Nanobody design against a Chitinophaga protein

The starting design is a 114-residue nanobody (VHH) that lies across strands and loops of its target, a carboxypeptidase regulatory-like domain-containing protein from Chitinophaga. All structures and outcomes here are computer predictions assessed at the interface, not measurements.

Target sequence, possibly a single domain of the protein: MNRFLPFLLLFSLAGFAQQKSVYIINGREVDSAEMVGVKIKKIDVATGLRSTGMHERGGKRVLIVHLEDEQYNLFGIVTNERGKPIANAKVDTVQTDACGHFYLKGVKAGSRIMISRKGYADQFIDIYKRPDDLLTVQLRKK

Starting binder: QVQLVESGGGLVQAGGSLRLSCAASGSISRYLLTGWYRQAPGKQRELVAAISNGGSINYADSVKGRFTLSRDNAKNTVYLQMNSLKPEDTAVYYCNVEFGESYWGQGTQVTVSS

Residues are numbered sequentially along each chain, not by an antibody scheme. The binder's CDR1 rests Leu32 and Leu33 against target Tyr23, Met35, Ile40 and Ile43. CDR2 follows the target from Val38 to Lys42 and reaches Glu68. CDR3 runs beside target Gln18 to Ser21 and joins framework residues around target Arg61. Each candidate carries one replacement and is compared with the reference, the best design so far.

1. Q: What does L33I do in CDR1? A: It is predicted to improve binding, and this candidate becomes the reference. Leu33 touches target Ile43, whereas Ile33 reaches Ile40 as well, so branching nearer the backbone may suit this hydrophobic patch. Binder Ser52 also gains contact with target Lys41, and binder Trp104 forms a backbone hydrogen bond with target Ala17.

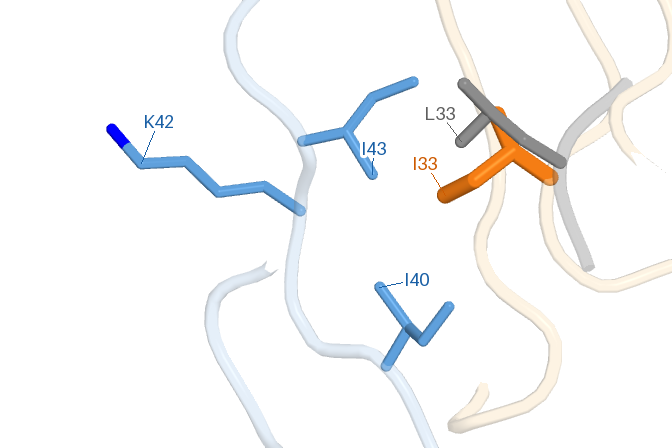
L33I beside target Ile40, Lys42 and Ile43, with the old side chain in gray, the new one in orange and target residues in blue. These views use one predicted model apiece and draw its polar contacts as dashes; only those that persist from model to model count as bonds in the text.

2. Q: How does I33K fare at the same position? A: The replacement is predicted to impair binding greatly. Ile33 nestles against target Ile40 and Ile43, but with lysine no reliable binding arrangement emerges. A positive charge is probably costly among these nonpolar side chains, especially with target Lys42 and Arg61 nearby.

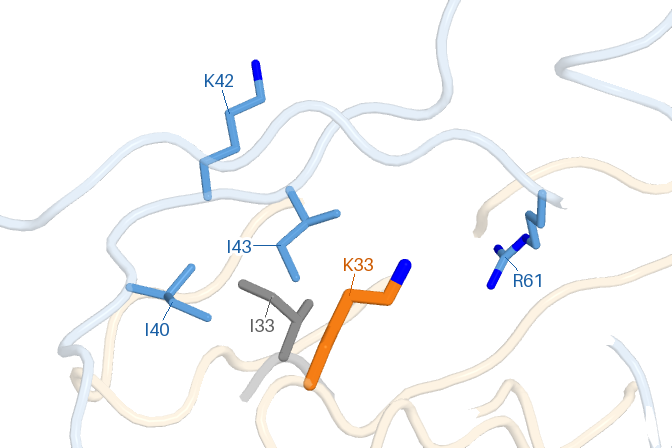
I33K with target Ile40, Lys42, Ile43 and Arg61.

3. Q: What happens with N58R in CDR2? A: This candidate is predicted to impair binding. Asn58 hydrogen-bonds to the backbone of target Lys41 and leans on Lys42, while arginine trades both for a salt bridge with target Asp44. Binder Ser52 and Ser56 also lose touch with target Lys41, and binder Asn53 with Lys39. The new charge pair apparently cannot repay a looser fit along the strand.

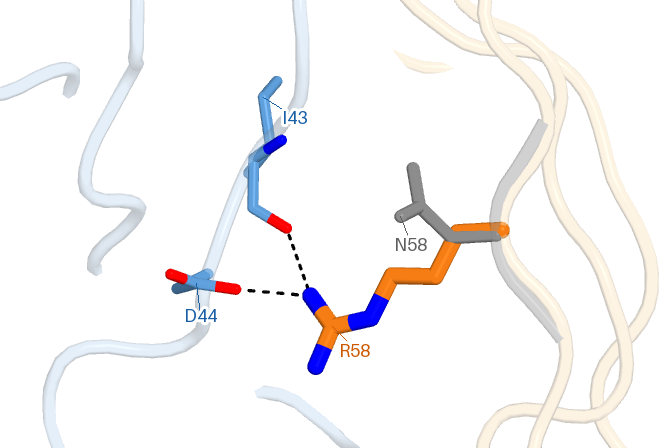
N58R with target Ile43 and Asp44, the old binder superimposed on the new pose.

4. Q: What about E98P in CDR3? A: It is predicted to impair binding severely. Glu98 forms a salt bridge with target Arg61, hydrogen-bonds to Ser21 and Tyr23, and touches Ile43 and Leu63. The proline candidate cannot be placed on the target with confidence. Proline offers neither the charge nor those side-chain hydrogen bonds, and it constrains the backbone, any of which could contribute.

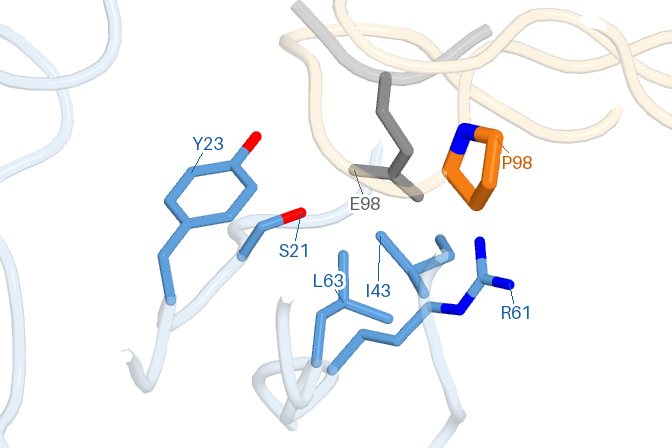
E98P superimposed on the earlier design's pose, with target Ser21, Tyr23, Ile43, Arg61 and Leu63.

5. Q: What follows from G54L in CDR2? A: Leucine here is predicted to impair binding by a wide margin. Gly54 only grazes target Ile40 and Glu68, yet replacing it leaves the complex without a dependable model. Such faint contacts do not explain the result.

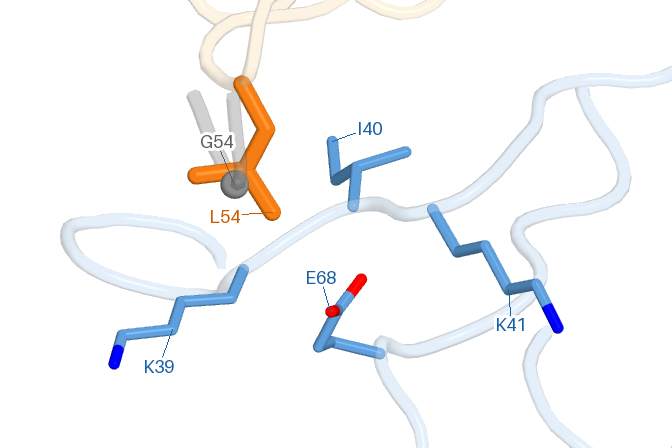
G54L with target Lys39, Ile40, Lys41 and Glu68.

6. Q: And G54Y? A: Predicted binding stays about the same, and the reference is retained. Where glycine skims target Ile40 and Glu68, tyrosine lies against Lys39, and binder Glu101 gains contact with target Gln19. Losses may offset these gains: binder Ser52 leaves target Lys41, Asn53 leaves Lys39, and Trp104 gives up its backbone bond to Ala17. Since tyrosine is tolerated, bulk alone cannot explain the leucine result.

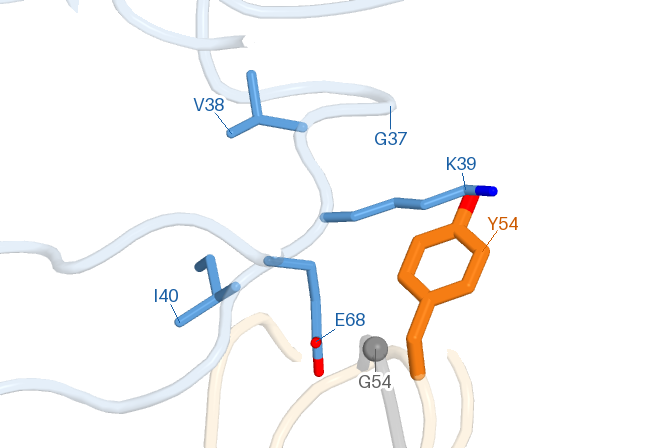
G54Y with target Gly37, Val38, Lys39, Ile40 and Glu68.

7. Q: What is the effect of I33V in CDR1? A: It is predicted to leave binding essentially unchanged, so Ile33 stays. Valine meets target Ile40 and Ile43 just as isoleucine does. Both are nonpolar and branch at the first side-chain carbon, which suggests that this shape matters more than isoleucine's extra carbon.

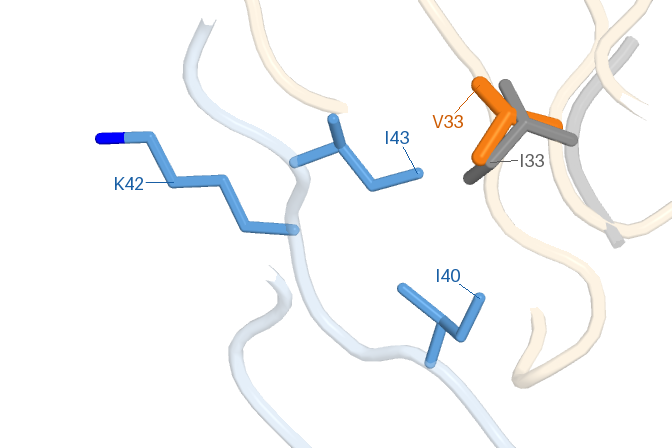
I33V with target Ile40, Lys42 and Ile43.

8. Q: How does S52L play out in CDR2? A: It is predicted to improve binding greatly, making this candidate the new reference. Ser52 hydrogen-bonds to the backbone of target Ile40 and touches Ile40 and Lys41. Leucine forgoes that bond and settles against Ile40, Lys42 and Ile43. In the binder's framework, Tyr37 gains packing with target Val45 and Arg61, and Leu47 with Ile43, although binder Leu32 and Ile33 lose Ile40 and Asn53 loses Lys39. Covering the hydrophobic face of this strand seems worth more than serine's hydrogen bond.

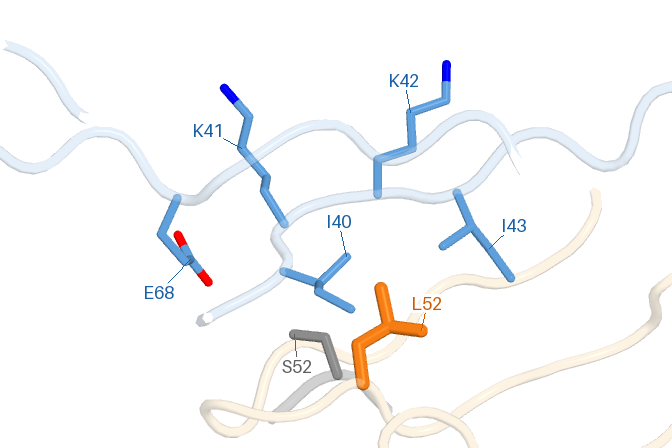
S52L with target Ile40, Lys41, Lys42, Ile43 and Glu68.

9. Q: What does G100P bring to CDR3? A: The replacement is predicted to impair binding sharply. The backbone of Gly100 hydrogen-bonds to target Tyr23 and to the backbone of Ser21. Proline keeps the Tyr23 bond and presses against Tyr23, Ser32, Met35 and Val36, but loses the link to Ser21, plausibly because it has no amide hydrogen to donate. Contacts shift elsewhere too, with binder Ser56 releasing target Lys41 and Glu68. The added packing does not appear to compensate.

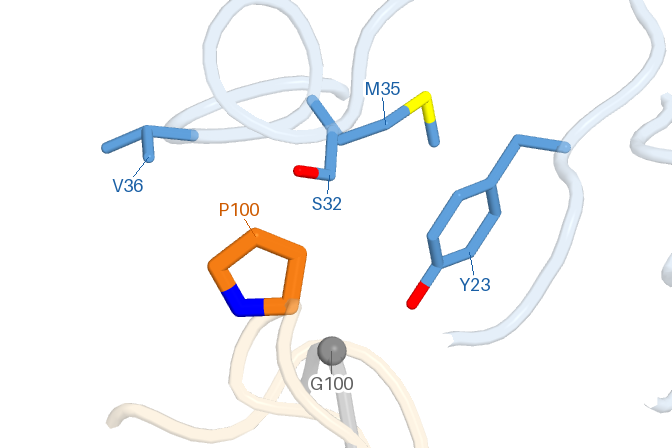
G100P with target Tyr23, Ser32, Met35 and Val36.

10. Q: What about the neighbouring replacement, F99P? A: This candidate is predicted to impair binding heavily. Phe99 covers target Ser32 and Met35, both helical, along with Val36, whereas the proline version finds no convincing pose. The cause could be the missing aromatic surface, an altered loop shape, or both.

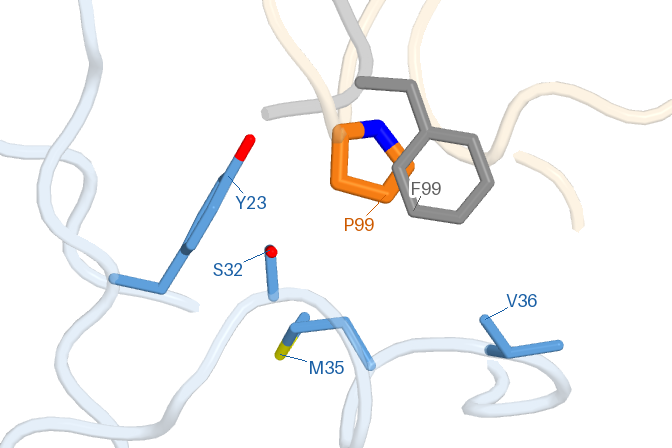
F99P with target Tyr23, Ser32, Met35 and Val36.

11. Q: What happens in CDR2 with L52Y? A: Tyrosine is predicted to impair binding markedly. It keeps leucine's contacts with target Ile40, Lys42 and Ile43 and adds Lys41. However, binder Tyr37 no longer rests against target Arg61, Leu47 parts from Ile43, and Asn58 from Lys42. The larger ring may prop the surfaces apart, so this site seems to prefer a medium-sized hydrophobic group to either serine or tyrosine.

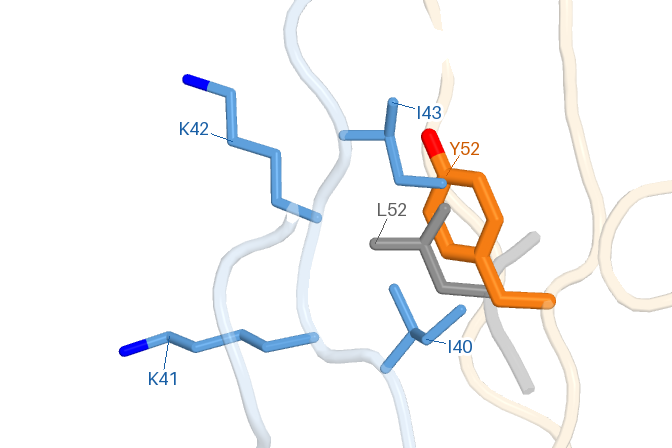
L52Y with target Ile40, Lys41, Lys42 and Ile43.

12. Q: How does G54S compare with the reference? A: It is predicted to impair binding substantially. Gly54 now just brushes target Lys39, while serine hydrogen-bonds to the backbone of Ile40. Meanwhile, binder Asn53 loses its own backbone bond to Ile40, and Ser56 loses contact with target Lys41. Serine may disturb how the loop meets the strand, though the contacts leave unclear why tyrosine is tolerated in the earlier reference.

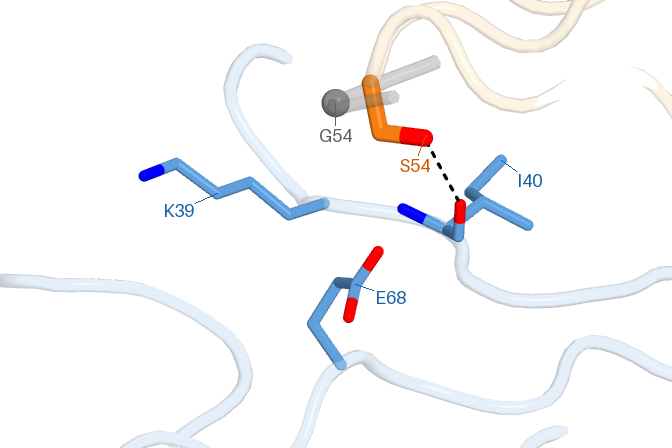
G54S with target Lys39, Ile40 and Glu68.

13. Q: What comes of N53S, also in CDR2? A: Serine is predicted to impair binding. Asn53 hydrogen-bonds to the backbone of target Val38 and pairs its own backbone with that of Ile40. Ser53 still bonds to both, but the backbone pairing passes to binder Gly54. Binder Ser56 exchanges its Lys41 packing and Glu68 bond for a bond to the Lys41 backbone, and Glu98 loses packing with target Tyr23. The shorter side chain may draw the loop into a less favorable alignment.

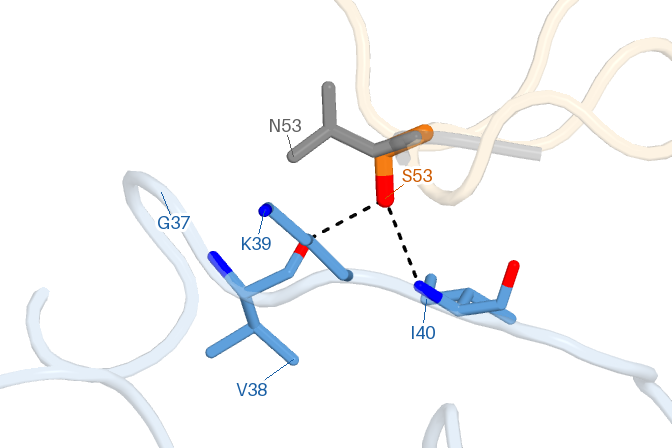
N53S with target Gly37, Val38, Lys39 and Ile40.

14. Q: What does S56A do further along that loop? A: No appreciable change in binding is predicted, and the reference keeps Ser56. Alanine preserves the contact with target Lys41 but cannot make serine's hydrogen bond to Glu68, while binder Leu32 regains target Ile40. That bond probably contributes little, or the regained contact balances it.

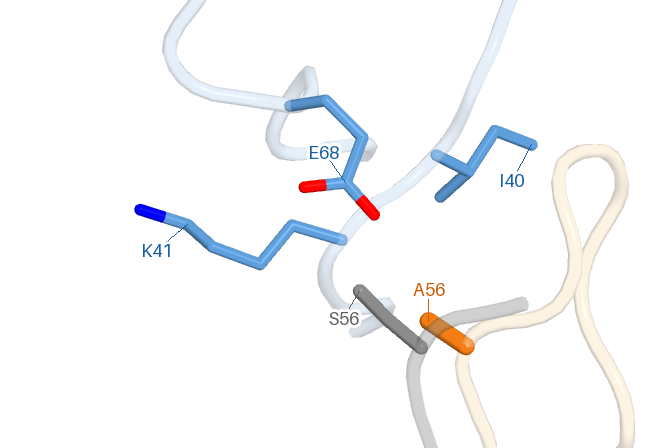
S56A with target Ile40, Lys41 and Glu68.

15. Q: How does E98Y fare in CDR3? A: It is predicted to impair binding drastically. Glu98 pairs with target Arg61, hydrogen-bonds to Ser21 and Tyr23, and lies against Tyr23 and Leu63. With tyrosine, no trustworthy complex is obtained. Tyrosine and proline differ greatly in shape but both remove the negative charge, which points to the carboxylate as the likely anchor.

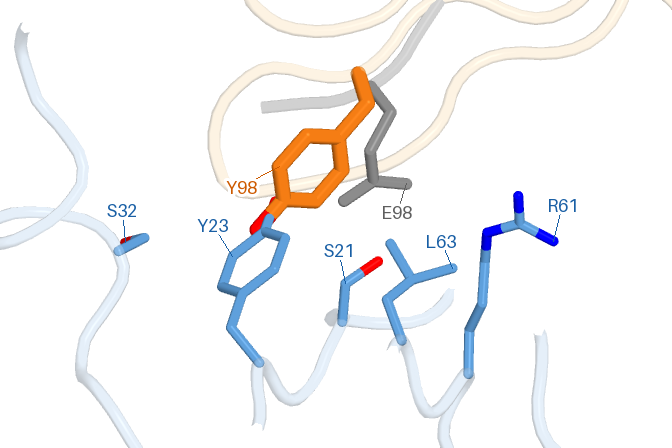
E98Y superimposed on the earlier design's pose, with target Ser21, Tyr23, Ser32, Arg61 and Leu63.

16. Q: What is the result of Y103G at the end of CDR3? A: Glycine is predicted to impair binding greatly. Tyr103 leans against target Gln18, whereas Gly103 has no lasting contact with the target. Binder Ser102 gains a hydrogen bond to target Ser21, but Glu98 loses packing with Tyr23 and Phe99 with Met35. The ring may therefore steady the loop as well as cover Gln18.

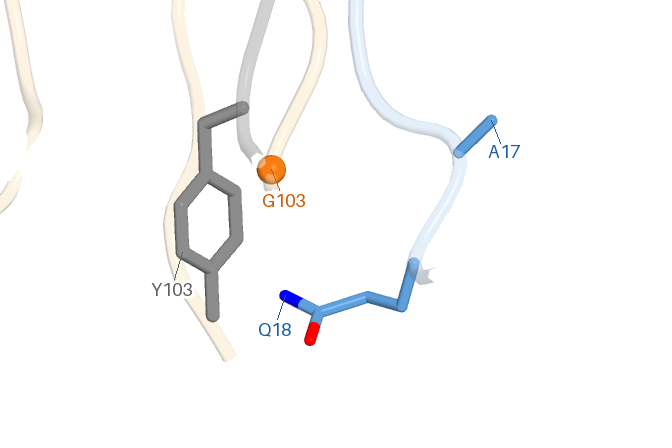
Y103G with target Ala17 and Gln18.

17. Q: And Y103L? A: This replacement is predicted to impair binding, though less than glycine does. Leucine retains the contact with target Gln18, which binder Gln1 now touches too, and binder Ser102 again bonds to target Ser21. Binder Phe99 still loses target Met35, suggesting that an aliphatic side chain only partly substitutes for the ring.

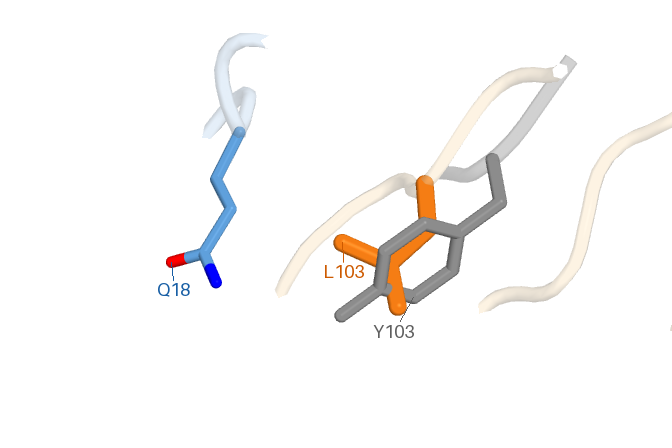
Y103L with target Gln18.

The best design overall carries L33I + S52L. It is predicted to improve binding greatly over the start, and its interface is modelled with confidence.

Final binder: QVQLVESGGGLVQAGGSLRLSCAASGSISRYLITGWYRQAPGKQRELVAAILNGGSINYADSVKGRFTLSRDNAKNTVYLQMNSLKPEDTAVYYCNVEFGESYWGQGTQVTVSS

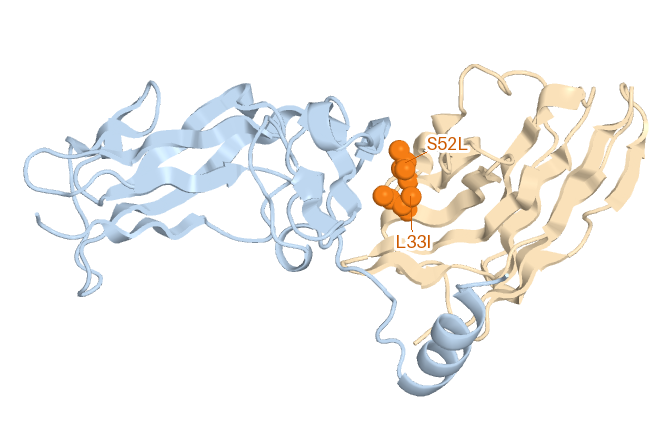
The whole final complex, with the target in pale blue, the binder in pale orange and the side chains that differ from the start as orange spheres.

Against this target, the predictions favor compact hydrophobic side chains over the strand bearing target Ile40 and Ile43: leucine at binder position 52, and isoleucine or valine at 33, supported by framework Tyr37 and Leu47. In CDR2, they favor Asn53 and Asn58 for hydrogen bonds to the target's backbone. Glycine is the safest choice at 54, although tyrosine is tolerated alongside Ser52, and position 56 accepts serine or alanine.

In CDR3, the predictions favor an acidic Glu98 facing target Arg61, Ser21 and Tyr23, an aromatic Phe99 over Met35 and Val36, Gly100 for backbone pairing with Ser21, and Tyr103 against Gln18. They disfavor lysine at binder position 33, tyrosine at 52 or 98, serine at 53, leucine or serine at 54, arginine at 58, proline anywhere from 98 to 100, and glycine or leucine at 103. Above all, they argue against gaining a local contact at the expense of the surrounding fit.